Side-chain swaps in a minibinder against a DUF4279 domain-containing protein

The surface that the binder covers on its target, a DUF4279 domain-containing protein from Pseudomonadota, is made of β-strands and neighbouring loops. It offers exposed aromatic rings, a stretch rich in basic and polar side chains, and a tryptophan at the end of the chain shown. All structures and binding outcomes here come from computational prediction, and none is an experimental measurement.

Target sequence: MNDKNKHSRMTPITYDYPSCGYVYAEFIVYCNFDNIKNINNITPSYKQVKGDIIENSLGRKRIANLDLWKLSSENKIKSRDARNHIDYILEKIYPNKEVIIQLQEYHKMFISCVWFSSGDTGGPAIWPEQMKLLSDLNLELSFSFYPYEW

Starting sequence of the 92-residue minibinder: MKEKISKRIEEVARQAEDAAKVANGKVTPEAEWMLDKIWFSAELLVYKLREPNTGFTDDEAGKLIGYLIKISISLDAAEVDALANKAVDVLN

The binder's second helix supplies most of the starting interface, running from target Y30 and K108 past F110 and R62 to S57, L58 and Y146. Its first helix lies against target W150, and its third touches target R60. Each design applies swaps to the parent sequence, meaning the best binder sequence up to that point.

The first design, P29->M + W33->Y, underperforms the starting sequence in silico. Both positions lie early in the second helix. Methionine keeps the proline's contacts with target Y30, L66 and K108. Tyrosine stays on target F110 but trades the tryptophan's packing against I28 and S112 for contact with Y30 and a hydrogen bond to S142. Either the smaller ring or the loss of proline's rigidity could be responsible.

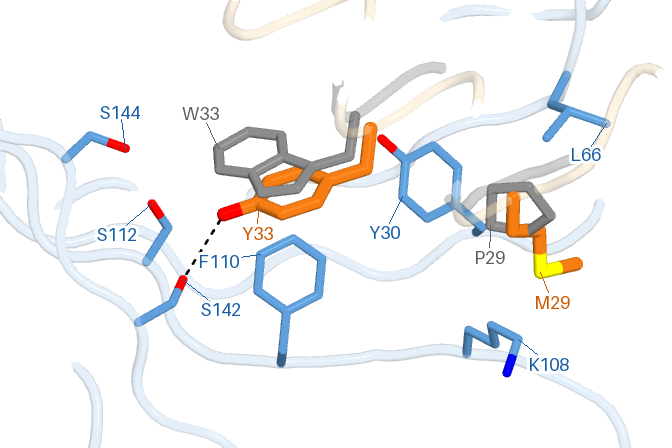
P29->M + W33->Y, with old side chains in gray, new ones in orange and target residues, including Y30, K108, F110 and S142, in blue. Each close-up shows one of several predicted models, with close polar atoms joined by dashes; only those that persist from model to model count as bonds in the text.

With W33->H + W39->Y, predicted binding is weaker. Histidine retains only target F110 from the tryptophan's partners. In the middle of the helix, binder Y39 hydrogen-bonds to target N56 but gives up the packing on R62. Elsewhere, binder R8 gains target P147 and binder E43 loses its bond to the backbone of target S57. Both new rings cover less surface, which may outweigh the gains.

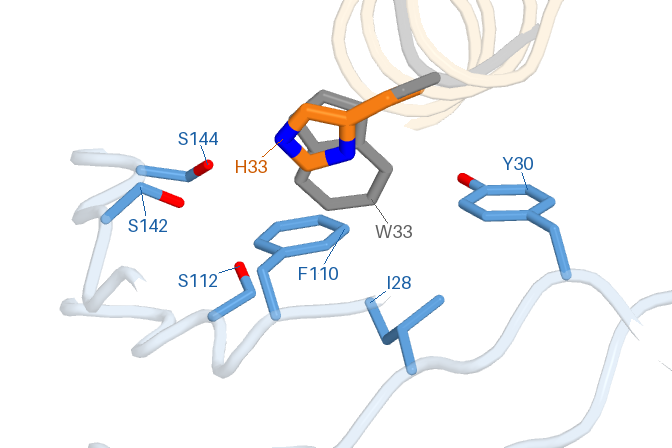
W33->H beside target I28, F110 and S112.

Y47->K, late in the second helix, is predicted to be beneficial and enters the parent sequence. Like tyrosine, lysine hydrogen-bonds to target S57 and rests against L58, so the contacts do not explain the gain. A flexible hydrocarbon stem with a polar tip may simply fit this leucine and serine more easily than a rigid ring does.

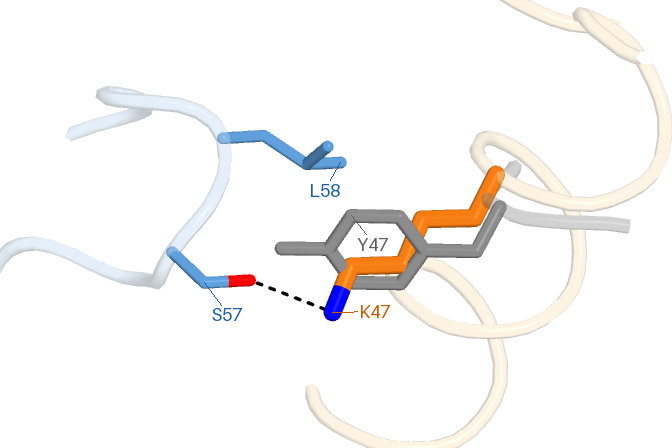
Y47->K beside target S57 and L58.

The design W33->R + L44->I is inferior by the score and is set aside. Arginine keeps target F110, loses I28 and hydrogen-bonds to S112, where tryptophan only packs. Further along the helix, isoleucine holds the leucine's contact with target Y146 and adds W150, while binder K4 loses its own contact with that tryptophan. The cost cannot be assigned to either swap alone.

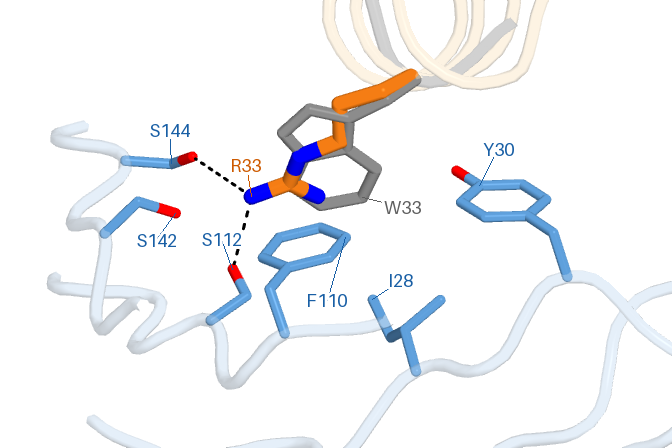
W33->R among target I28, F110, S112 and S142.

P29->R makes predicted binding far weaker. In the parent sequence, the proline begins the second helix and nestles against target Y30, L66 and K108. The arginine design cannot be placed reliably on the target, so its contacts are unknown. A long, positive side chain next to target K108 plausibly brings both crowding and repulsion, and the proline stays.

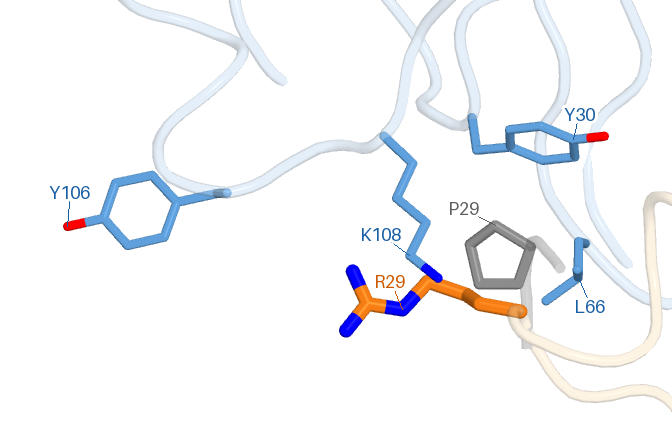
P29->R near target Y30, L66, Y106 and K108.

W33->R + L75->N outperforms the parent sequence in silico, and both swaps are carried forward. Arginine gives up the tryptophan's packing on target I28 and S112 and keeps F110, this time with a salt bridge to E140 and a hydrogen bond to S142. In the binder loop after the third helix, leucine has no lasting target contact, whereas asparagine hydrogen-bonds to the backbone of target I63, lies against N65 and makes a backbone hydrogen bond there. Binder I73 also gains target R60.

Some contacts lapse: binder E32 stops packing on target N65, binder W39 leaves target N56, and binder D36 loses its salt bridge to target R62. Because W33->R also appears in a design that underperforms, the newly attached loop is a tempting explanation, but the arginine has different partners here and neither swap is tested alone.

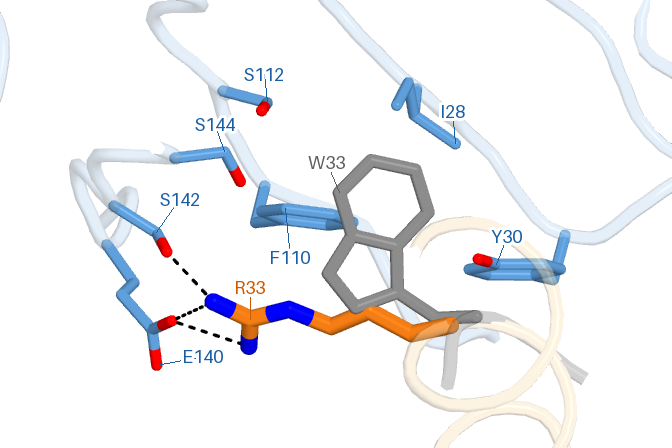
W33->R with target F110, S112, E140 and S142.

The pair E32->Q + S72->V is expected to hurt and is not kept. In the second helix, glutamine preserves the glutamate's contact with target L66 but loses Y30 and the hydrogen bond to N65. In the third, valine exchanges the serine's hydrogen bond to target N56 for packing on R60 and a backbone hydrogen bond to R62. Removing an acid near this basic stretch, or removing the hydroxyl, could account for the result.

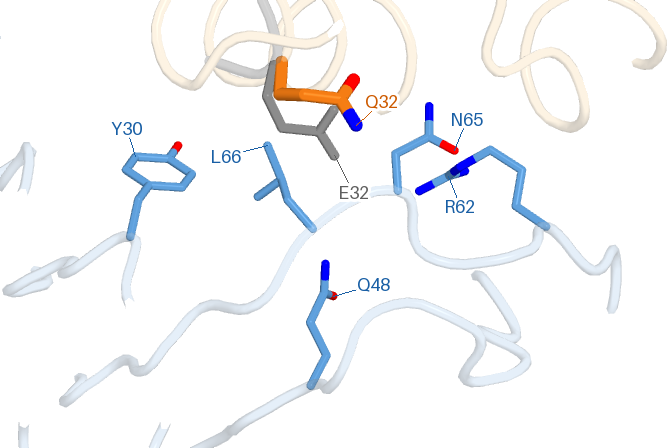
E32->Q near target Y30, R62, N65 and L66.

N75->H is predicted to be neutral, so asparagine remains. Histidine still hydrogen-bonds to target N65 and the backbone of I63, and it adds packing and a hydrogen bond with R62, while binder E32 slips off target Y30. This loop position appears to accept polar side chains of different sizes, with no evident reward for the extra contact.

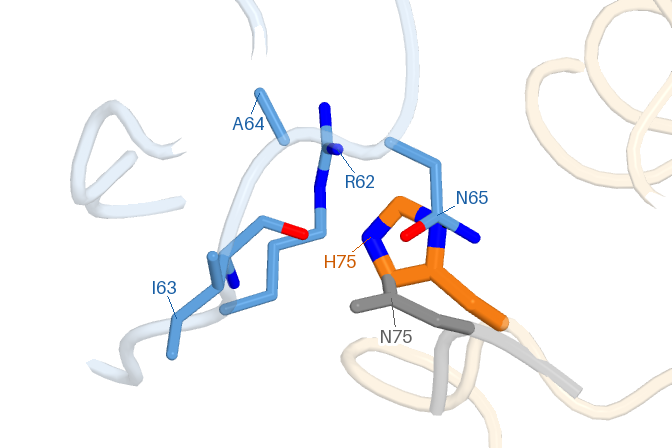
N75->H alongside target R62, I63, A64 and N65.

Predicted binding is about the same with R8->W + K47->R, and the parent sequence stands. In the first helix, tryptophan extends the arginine's contact with target W150 to Y146 and P147. At binder position 47, arginine bonds to the backbone of target S57 but lacks the lysine's packing on L58. A gain and a loss may cancel, or both may be too small to matter.

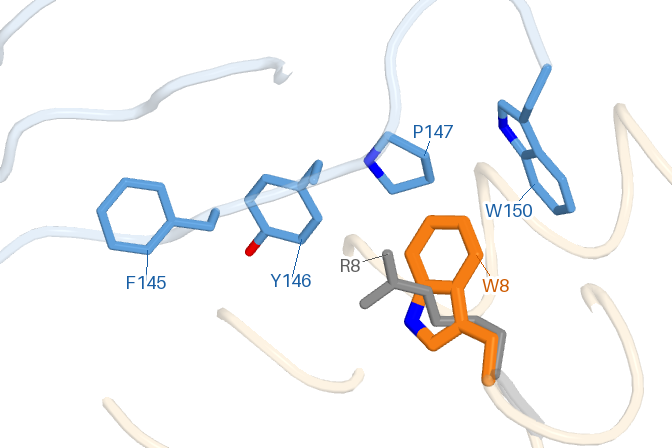
R8->W beside target F145, Y146, P147 and W150.

R8->E + L44->F also performs on a par with the parent sequence in silico and is not adopted. Glutamate keeps target W150 and adds P147, while phenylalanine contacts target W150 in place of the leucine's partner, Y146. Tolerance of a reversed charge suggests that binder position 8 serves mainly as a packing surface.

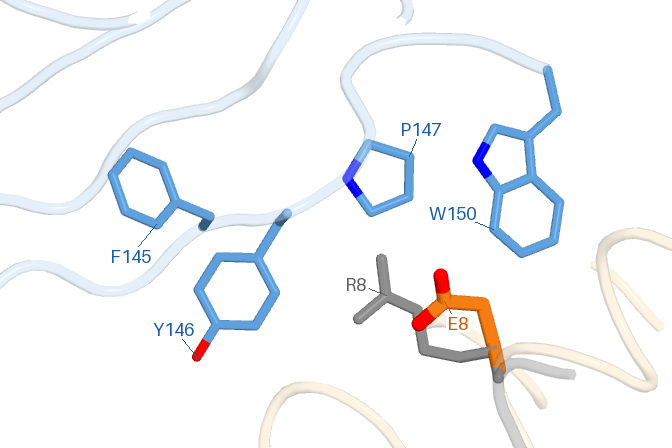
R8->E beside target F145, Y146, P147 and W150.

E30->P + N75->D is expected neither to help nor to hurt, leaving the parent sequence as it is. Near the start of the second helix, proline removes the salt bridge to target K108 and only grazes that residue. Aspartate hydrogen-bonds to target N65 but loses the asparagine's bond to the I63 backbone, perhaps because a carboxylate has no hydrogen to donate. Binder E32 also loses its bond to target N65. These polar links seem dispensable in this combination.

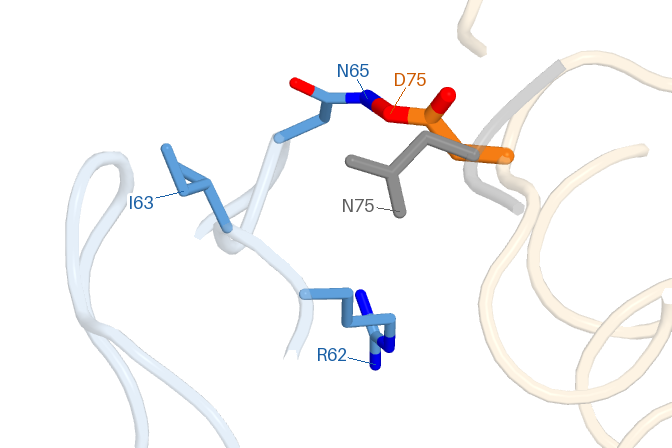
N75->D near target R62, I63 and N65.

The single swap E43->L is predicted to be deleterious and is discarded. This second-helix glutamate lies against target N56 and L58 and hydrogen-bonds to the side chain and backbone of S57. Leucine preserves the packing but cannot bond to the serine, and a new hydrogen bond from binder N75 to target R62 apparently does not compensate. The cause could be the lost polarity or the shape of leucine.

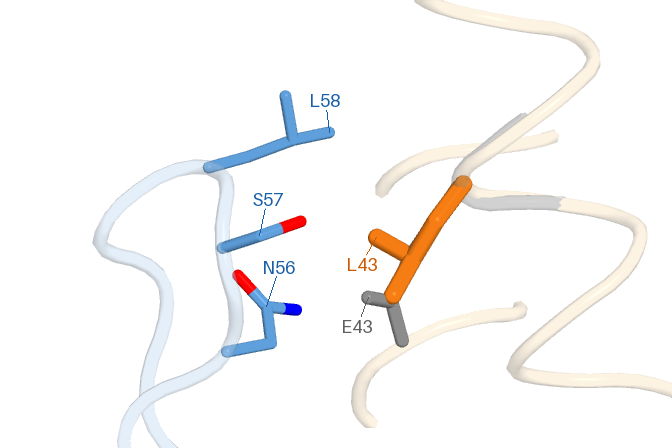
E43->L against target N56, S57 and L58.

E43->V, at the same position, is level with the parent sequence by the score, and glutamate is retained. Valine likewise keeps target N56 and L58 without bonding to S57, and binder N75 again reaches target R62. The missing hydrogen bonds therefore cannot by themselves explain the leucine result. The smaller valine may fit better, or a new contact between binder R8 and target Y146 may offset the loss.

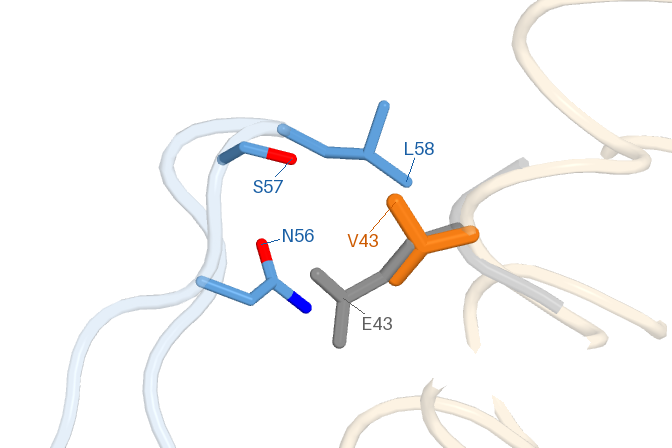
E43->V against target N56, S57 and L58.

With W39->R + L64->M, predicted binding is stronger, and the design becomes the parent sequence. Arginine lies against target R62 as the tryptophan does, but brings like charges together. Binder position 64, in the third helix, has no persistent target contact as either leucine or methionine. Meanwhile, target R62 regains its salt bridge with binder D36 and hydrogen-bonds to binder N75, and binder E32 leaves target Y30.

The direct contacts of the swapped residues do not explain the improvement. Arginines can stack when nearby acids balance their charge, as binder E32 and D36 might do here, but methionine could equally act through the binder's own fold.

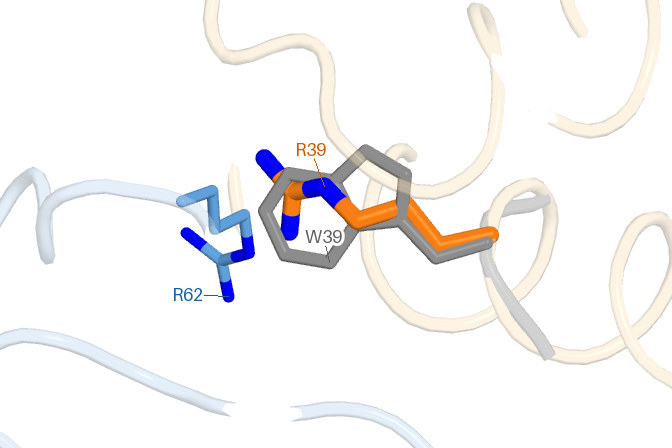
W39->R next to target R62.

I5->V + E32->D leaves predicted binding essentially unchanged and is not carried forward. In the first helix, valine maintains the isoleucine's contact with target W150. The shorter acid keeps target L66 and trades the salt bridge with R62 for packing and a hydrogen bond with Y30. Binder D36 also parts from target R62, and binder V27 from target N65. The new hold on the tyrosine may balance these losses.

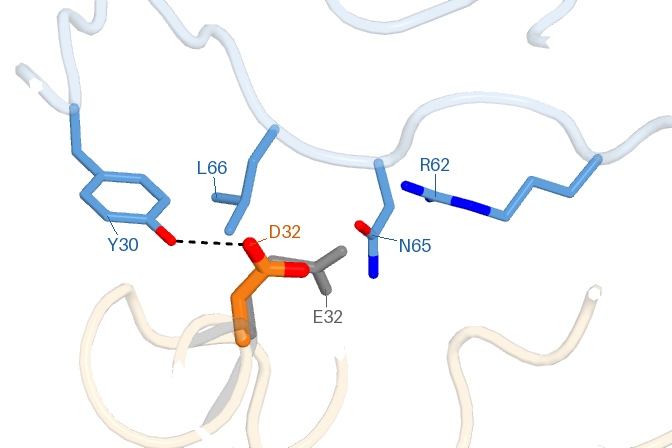
E32->D among target Y30, R62, N65 and L66.

The design E30->V + R33->Q is predicted to be neutral and does not replace the parent sequence. Valine loses the salt bridge to target K108 and scarcely reaches it. Glutamine gives up the arginine's links to target E140 and S142 but keeps F110 and adds Y30, which binder E32 also regains. Added packing may make up for the salt bridges, which often contribute little when exposed to water.

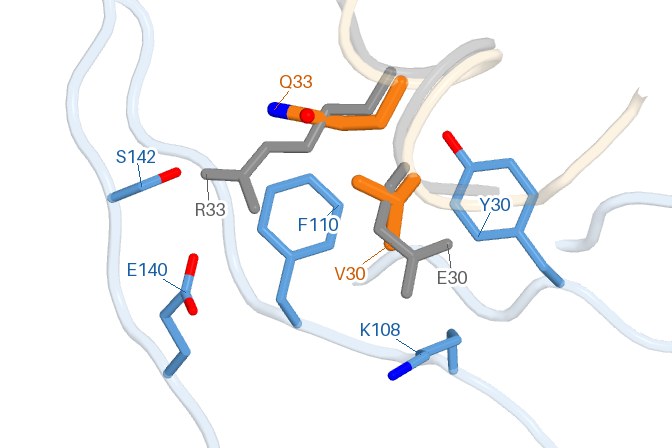
E30->V + R33->Q with target Y30, K108, F110, E140 and S142.

The best design overall carries W33->R + W39->R + Y47->K + L64->M + L75->N. It is far superior to the starting sequence by the score, and its interface is modelled with confidence.

Final sequence: MKEKISKRIEEVARQAEDAAKVANGKVTPEAERMLDKIRFSAELLVKKLREPNTGFTDDEAGKMIGYLIKISISNDAAEVDALANKAVDVLN

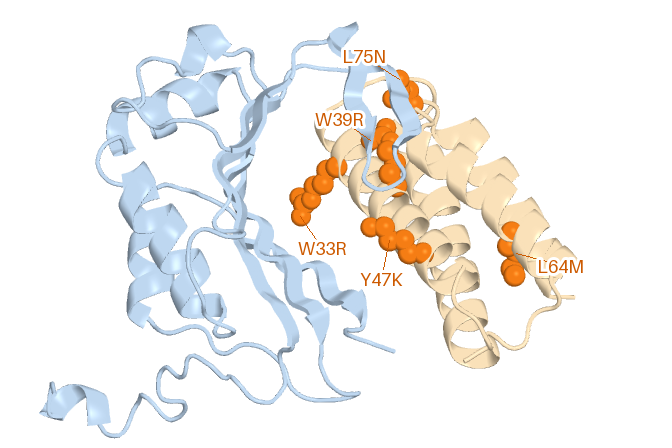
The whole final complex, with the target in pale blue, the binder in pale orange and side chains that differ from the start as orange spheres.

The predictions favor a binder that lays one helix across this surface and supports it on both sides. Binder F40 and L44 cover target Y146, F40 also meets target F116, and binder M1, I5, R8, L45 and K48 gather around target W150. Binder positions 5, 8 and 44 tolerate some variation, while the rest of this group is untested. The favored sequence has proline at 29 and lysine at 47, the only beneficial swap tested alone. It also has arginine at 33, spanning target F110 and E140, a hydrogen-bonding residue at 75 beside target N65, and arginine at 39 with acids at 32 and 36 around target R62. The swaps at 33, 39, 64 and 75 arrive in pairs, so their individual worth is uncertain.

In the binder, the predictions disfavor arginine at 29 most sharply, and also leucine at 43, where glutamate or valine serves. Paired swaps suggest caution with smaller aromatic rings at 33, and with removing the acid at 32 together with the hydroxyl at 72. Additional contacts alone do not reliably strengthen predicted binding to this target.